# Fitting a nanobody to an acidic loop on an archaeal ArsR-type protein

How does a binder grip a loop that mixes carboxylates with exposed hydrocarbon? Charged groups need partners to replace the water they lose, while nonpolar side chains need close-fitting cover. This site on an archaeal HTH ArsR-type domain-containing protein presents both, with helices on either side.

Target: MEEETNLVKFFGDNPFVRILDSLIDNIGEDYSKKEIQELAGISKASLFSHWAKLEGLNLVKVTRVFGKTKLFTLNTKSQLIKDILKFEARMIEETIPKETISVKA

Starting nanobody: QVQLQESGGGLVQAGGSLRLSCAASGITIGGQPVAWYRQTPGKQRERIAIITRSGRLYYVDSVKGRFTISRDDAKNTMYLQMNSLIPEDTAVYYCNLKYISGADFQQFWGRGTQVTVSS

Here is the predicted structure of the unmutated complex.
Amino acid sequence: MEEETNLVKFFGDNPFVRILDSLIDNIGEDYSKKEIQELAGISKASLFSHWAKLEGLNLVKVTRVFGKTKLFTLNTKSQLIKDILKFEARMIEETIPKETISVKA
Amino acid sequence: QVQLQESGGGLVQAGGSLRLSCAASGITIGGQPVAWYRQTPGKQRERIAIITRSGRLYYVDSVKGRFTISRDDAKNTMYLQMNSLIPEDTAVYYCNLKYISGADFQQFWGRGTQVTVSS
């Protein structure tokens, strides 16, 4: 496992990028804000300070509600998310040695 | 056509073990996230285990230490080893493939297999 993802390597290691990276790594799953905080390895204050931006850019959406707890997922229908996924795929292609690219399966 | 087929479910006494398998056809699972979910009547489907894009393993607290997700990409199959089963584990279990191709994202689901844990 790489210690840093391609997104962190390219955009830098900060709370916003860590949140986004964790949601992409767990694509198709939903989590509470507390779980997202833990996945991203950031403080509660950092999560709160960046959450409005995630919502305002439509990068996340609510999937389920349990009492007062909402679960969120990466919004894969967002054009921004689609473009980020394409960008990451291109970075993987550019950084994988050609002789090893065929070993995935 | 893409198909996911679960097997290995059934009735087991509390404290017992089961191994669920999910074979994929019409699509290759290698390099893609895979997960197991379960659903009890009257409740929403829960994710219980996942292998992520980067190969990290995550479990919900209720199964951590008892269940193990794994995959065999050569057999195009994912697994869920369930140990120390309790009656609360009774549910329909679903395998799930999260397929990423470029900017596109699709999910594929198995039909589900019943696991019943008797006390």

Every structure and binding outcome here is predicted, and none is measured. Numbering runs sequentially along each chain, without an antibody scheme, and residues belong to the binder unless marked as the target's. Each round modifies the baseline, the best design so far.

## The CDRs around the target loop

Problem 1. With T52→S + Y58→R in CDR2, is the predicted binder stronger or weaker?

Solution. Stronger, and both substitutions enter the baseline. S52 keeps threonine's hydrogen bond to target D25, and R58 lies against target L39 as tyrosine does. These unchanged contacts do not explain the gain, though a positive charge may suit the acidic surroundings.

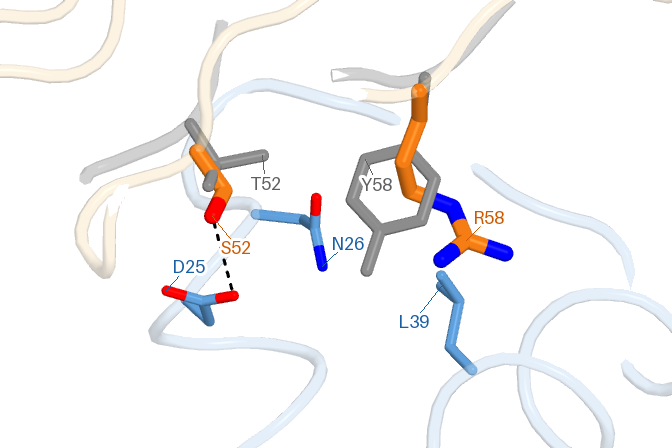
T52→S + Y58→R near target D25, N26 and L39, with old side chains gray, new ones orange and target residues blue. The close-ups each come from a single predicted structure, whose polar contacts are dashed; a bond that most other predictions lack is treated as absent in the text.

Problem 2. Is predicted binding lower or higher after F105→L in CDR3?

Solution. Lower. The phenyl ring covers target I27, G28 and T76, whereas the smaller leucine reaches only I27. Framework R47 also loses its salt bridge to target D30.

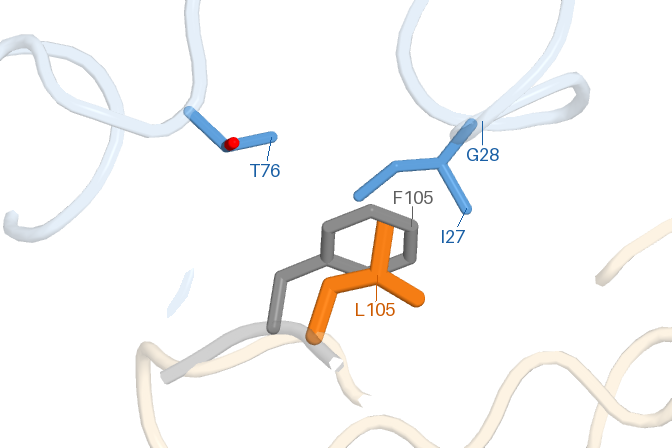
F105→L with target I27, G28 and T76.

Problem 3. Would P33→L in CDR1 hurt the modelled grip?

Solution. No, it improves it, and L33 joins the baseline. Proline only grazes target I27, while leucine extends to target N26 and E29, plausibly filling spare room. R53 also gains a hydrogen bond to the backbone of target I24.

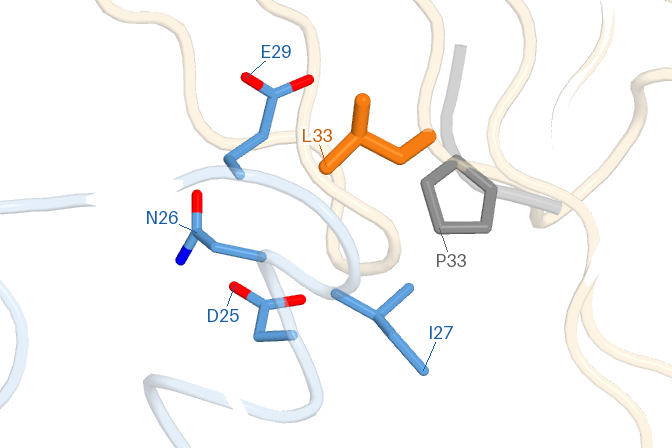
P33→L with target D25, N26, I27 and E29.

Problem 4. Consider L33→W + K98→H. Does it raise, lower or preserve predicted binding?

Solution. It lowers it sharply. The binder shifts, and tryptophan settles against target I24, I27 and L85. In CDR3, the mostly neutral histidine drops lysine's salt bridge to target E29, and R47 loses its bridges to target E29 and D30. The new nonpolar contacts apparently cannot compensate.

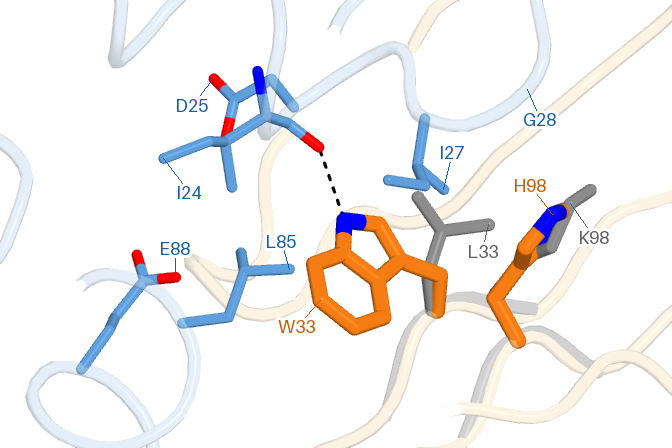
L33→W + K98→H near target I24, I27 and L85, with the old binder overlaid on the new pose.

Problem 5. Predicted gain, loss or no change from F105→L, now with L33 present?

Solution. A large loss. Leucine again gives up target G28 and T76, and I100 slides from target I27 to L85, probably leaving I27 less well covered.

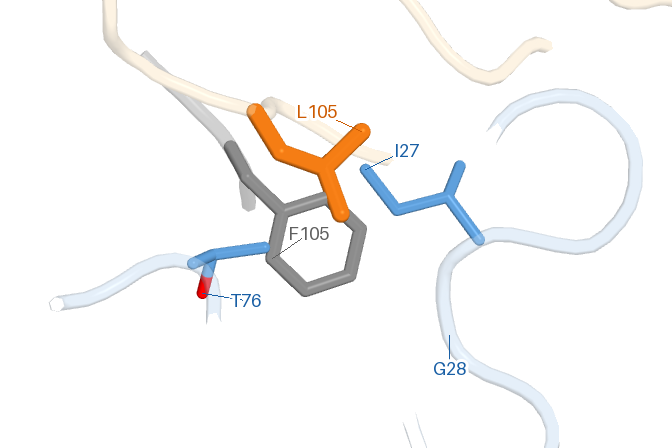
F105→L beside target I27, G28 and T76.

## CDR2 and the target's D25

Problem 6. Would you expect R53→K + R56→D to give a stronger or weaker binder?

Solution. Neither; the prediction is comparable, and the baseline stands. K53 retains the backbone hydrogen bonds to target D25 but loses arginine's links to target I24 and E88. D56 puts a like charge near target D25, which R56 only brushes. The contacts do not explain this tolerance.

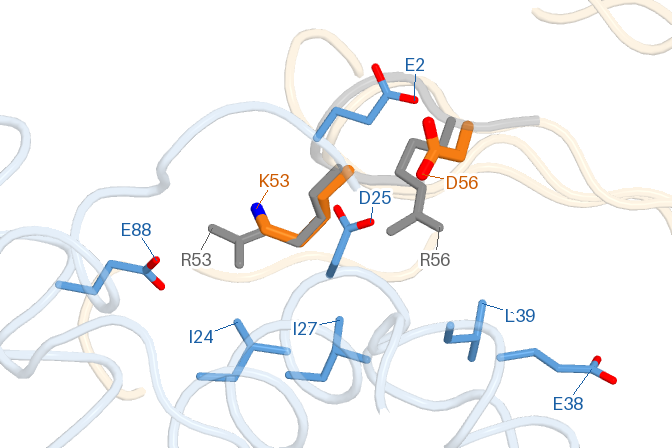
R53→K + R56→D near target I24, D25, L39 and E88.

Problem 7. Is computed binding lower or higher after R53→Y + R58→K?

Solution. Much lower. Y53 keeps a backbone hydrogen bond to target D25 but loses target I24 and E88, while K58 scarcely reaches target L39. Since K53 also lacks the I24 and E88 contacts, ring bulk, lost charge or the change at 58 may matter more.

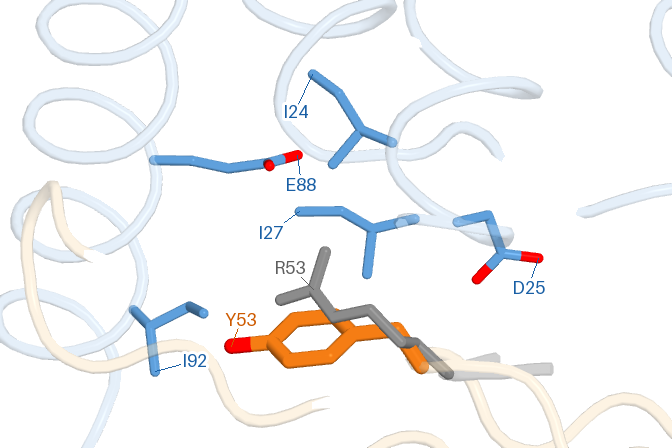
R53→Y with target I24, D25 and E88.

Problem 8. Would S52→H + I100→L hurt the predicted grip?

Solution. Yes, severely. H52 hydrogen-bonds to target N26 as well as D25, and L100 adds target L85 to its contact with I27. However, R53 loses its bond to target I24. The imidazole may crowd CDR2, though the pair prevents assigning blame.

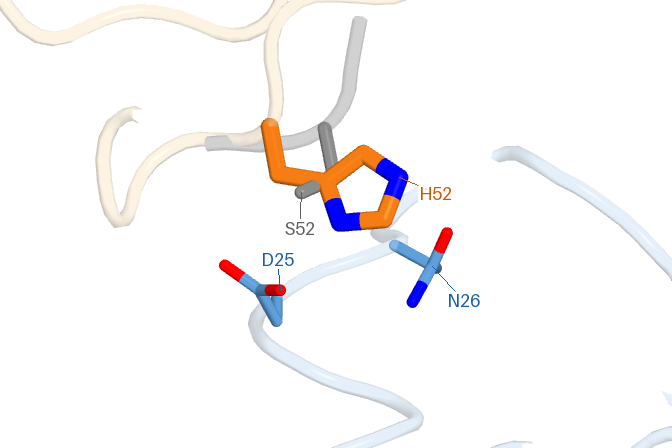
S52→H with target D25 and N26.

Problem 9. Consider S52→T + R53→F. Does it raise, lower or preserve modelled binding?

Solution. It lowers it greatly. F53 leaves target D25 for a patch formed by target I24, E88, A89 and I92. In the shifted pose, T52 has no hydrogen bond to target D25, and R47 no salt bridge to target E29. Threonine makes that bond in the starting design, which casts suspicion on the ring.

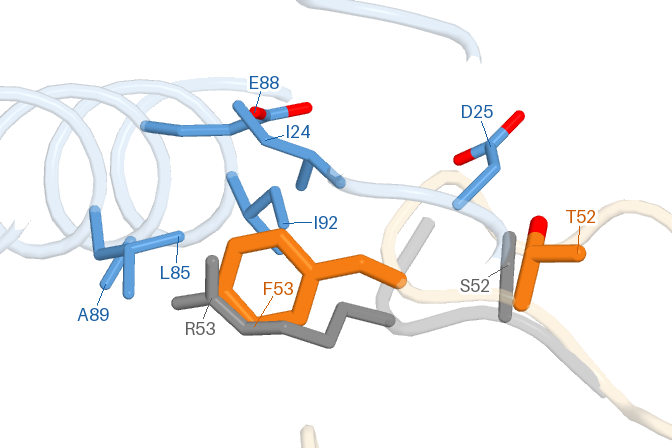
S52→T + R53→F near target I24, D25, E88 and I92, with the old binder overlaid on the new pose.

Problem 10. Predicted gain, loss or no change from S52→N + A103→G?

Solution. A loss. Like histidine, asparagine bonds to target D25 and N26 while R53 loses target I24, again suggesting crowding. In CDR3, glycine removes the methyl group that rests on target K82.

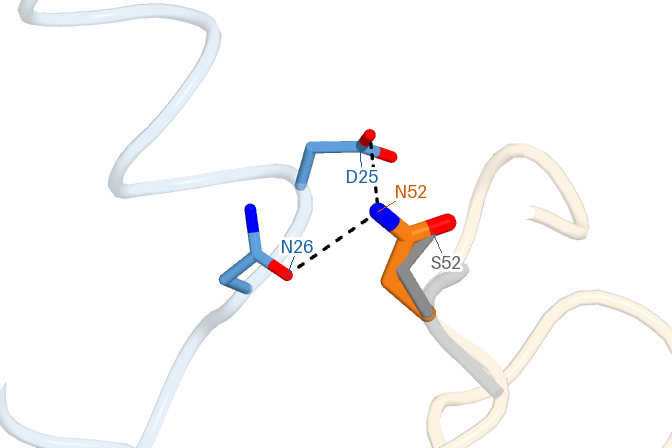
S52→N beside target D25 and N26.

## The loop's flanks and neighbouring helices

Problem 11. With I50→V + F105→Y, is the predicted binder stronger or weaker?

Solution. Neither, so the baseline is unchanged. Tyrosine preserves the ring's coverage of target I27, G28 and T76. The shorter V50 in CDR2 loosens contact with target E29 at no evident net cost.

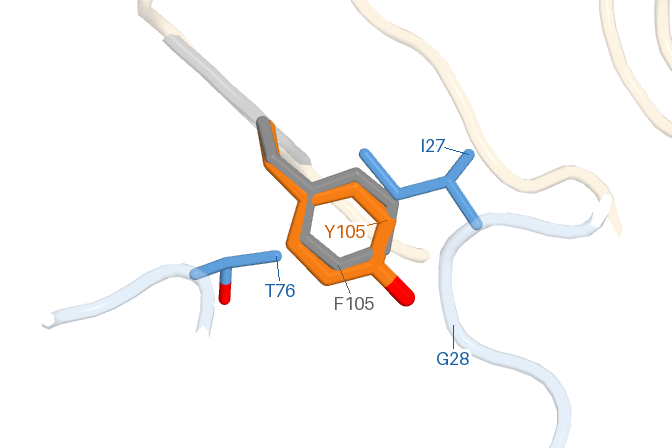
F105→Y with target I27, G28 and T76.

Problem 12. Is predicted binding lower or higher after L33→T + A103→Q?

Solution. Far lower. T33 trades contact with target N26 and E29 for a hydrogen bond to the backbone of target D25. Q103 reaches target K86 as well as K82, but the binder moves and R47 parts from target D30. Either substitution could be responsible.

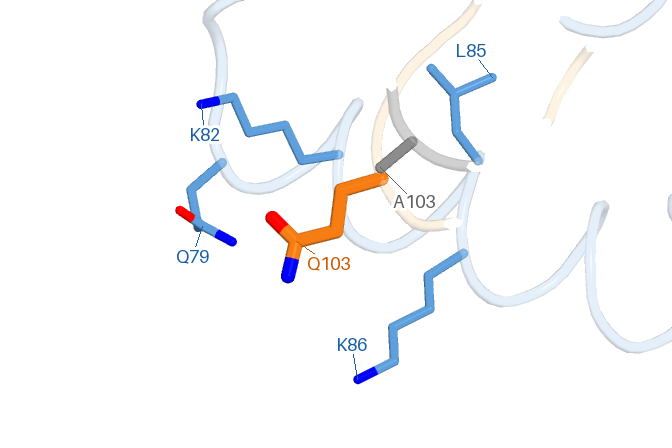
A103→Q with target K82, L85 and K86.

Problem 13. Would R58→N + G102→I hurt the modelled grip?

Solution. Yes, badly. The short N58 loses target L39. In CDR3, isoleucine presses on target A89 and R90, along a helix that glycine only skims. That bulk may drive the accompanying shift, which separates L33 from target N26 and E29.

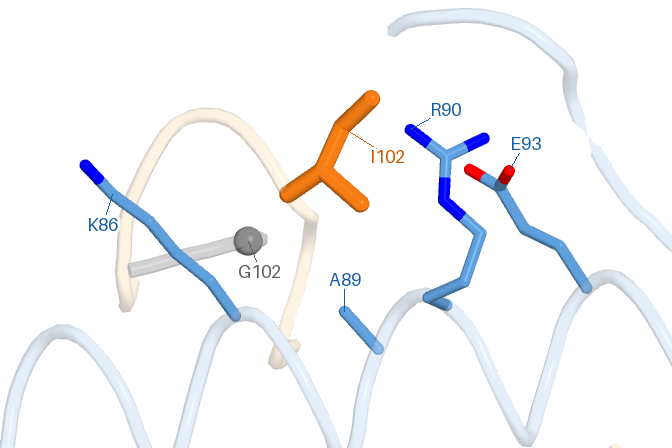
G102→I with target K86, A89 and R90.

Problem 14. Consider R58→I. Does it raise, lower or preserve predicted binding?

Solution. It preserves it, and R58 stays in the baseline. Isoleucine still rests on target L39, now joined by R56. Hydrocarbon contact appears sufficient here without a charge.

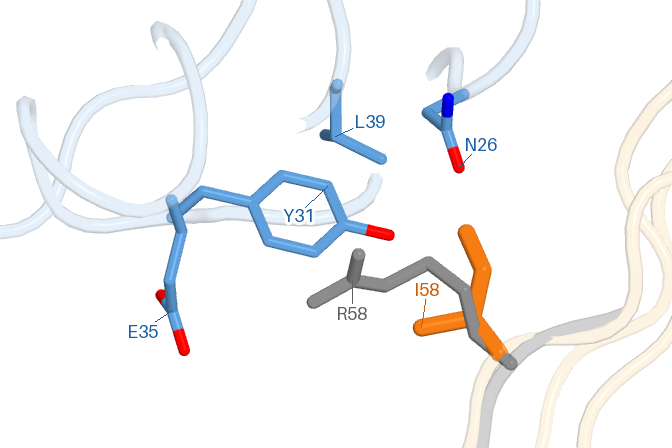
R58→I with target Y31, E35 and L39.

Problem 15. Predicted gain, loss or no change from L33→I?

Solution. A large loss. Isoleucine keeps target N26 but exchanges E29 for I27. R47 loses its bonds to target D30, and R53 its bond to target I24. The two isomers branch differently, so shape appears to matter beyond hydrophobicity.

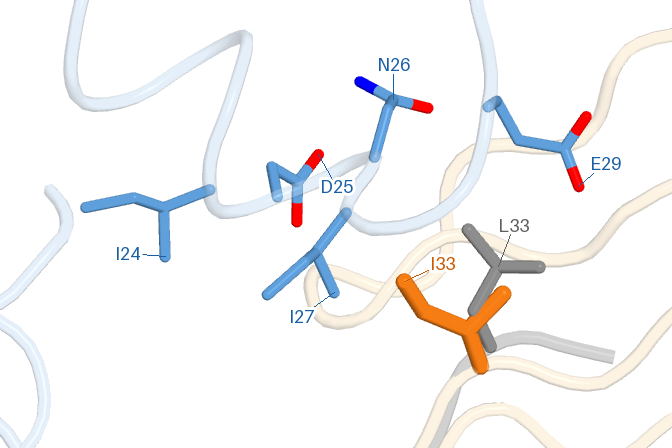
L33→I with target N26, I27 and E29.

## Around the target's I27 and E29

Problem 16. Would you expect I100→L + F105→L in CDR3 to give a stronger or weaker binder?

Solution. Stronger in the prediction, and both enter the baseline. L105 still reaches only target I27, but L100 spans target I27 and L85, and R53 also closes on I27. Since F105→L alone loses ground, L100 probably supplies cover that makes the smaller neighbour acceptable.

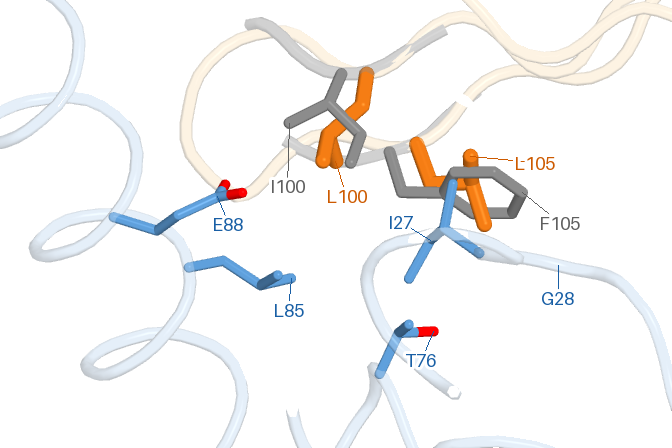
I100→L + F105→L with target I27, G28, T76 and L85.

Problem 17. Is computed binding lower or higher after G55→L + K98→R?

Solution. Lower. R98 keeps the salt bridge to target E29 and adds a hydrogen bond to the backbone of target G28. L55 finds no lasting partner, where glycine grazes target E2. These contacts do not explain the loss, though CDR2 may need glycine's flexibility.

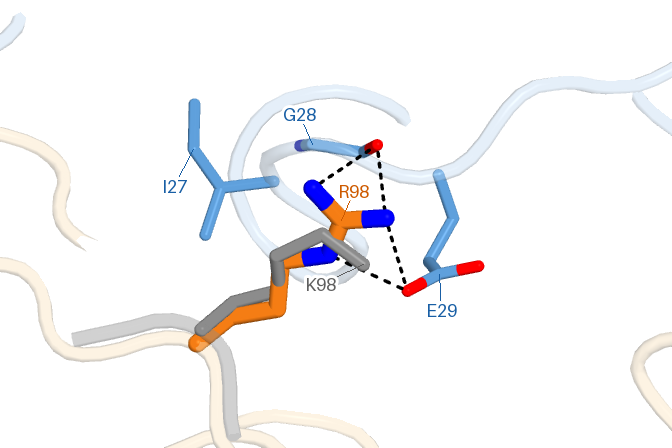
K98→R with target I27, G28 and E29.

Problem 18. Would S52→Q + N96→K hurt the predicted grip?

Solution. Yes, severely. K96 in CDR3 forms a salt bridge to target E29, which asparagine hardly reaches, but the longer Q52 loses serine's hydrogen bond to target D25. The binder shifts, pulling L33 and R47 out of close packing with target E29.

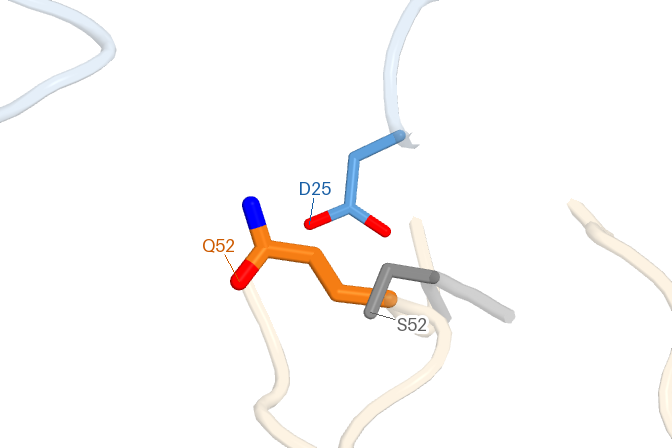
S52→Q beside target D25, with the old binder overlaid on the new pose.

Problem 19. Consider L33→P + R53→F. Does it raise, lower or preserve modelled binding?

Solution. It lowers it sharply. P33 leaves target N26 and E29 for I27, and F53 abandons target D25 and E88 to lie on I27 and L85. As in round 9, the pose shifts, and here R47 loses its salt bridges to target E29 and D30.

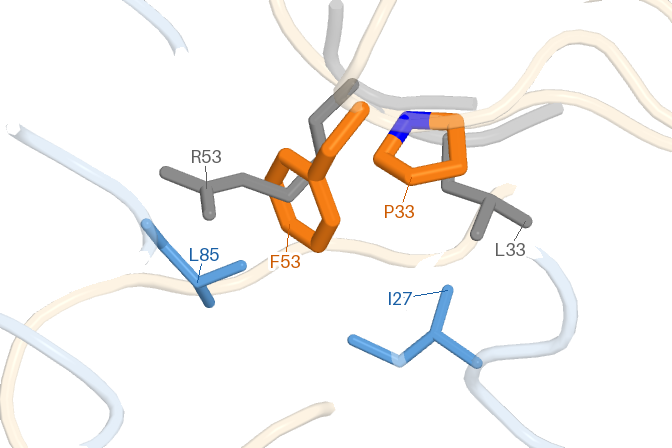
L33→P + R53→F near target I27 and L85, with the old binder overlaid on the new pose.

## What this target wants

The best design comes from round 16 and carries P33→L + T52→S + Y58→R + I100→L + F105→L. Its modelled interface is confident, and its predicted binding is far better than the starting nanobody's.

Final nanobody: QVQLQESGGGLVQAGGSLRLSCAASGITIGGQLVAWYRQTPGKQRERIAIISRSGRLRYVDSVKGRFTISRDDAKNTMYLQMNSLIPEDTAVYYCNLKYLSGADLQQFWGRGTQVTVSS

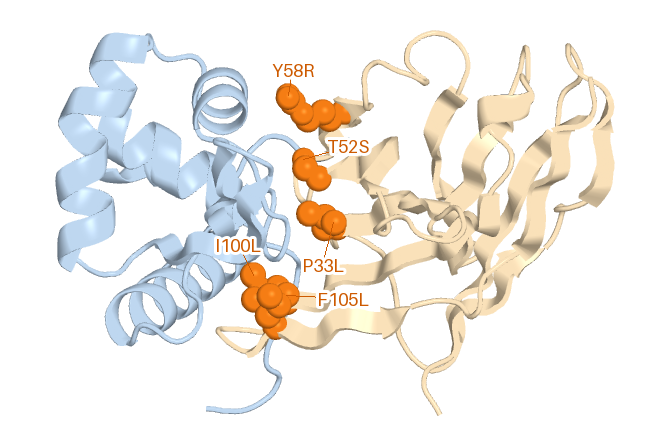
The final complex, with the target pale blue, the binder pale orange and side chains that differ from the start as orange spheres.

The predictions favor polar partners for the target's acidic loop. S52, S54 and the backbone of R53 hydrogen-bond to target D25. Y37, R47 and K98 engage target E29, and R47 also holds target D30. Position 52 does best small, and 53 long and positive.

Around these anchors, they favor carefully fitted hydrocarbon: leucine at 33 against target N26 and E29, and arginine or isoleucine at 58 over target L39. Target I27 is best served by leucines at both 100 and 105; with I100, position 105 needs its ring.

The predictions disfavor isoleucine at 33 and, though tested only in pairs, larger residues at 52, rings at 53 and added bulk at 102 or 103. Above all, they favor keeping the binder seated on the acidic loop, since every round that shifts the pose fares far worse despite its new contacts.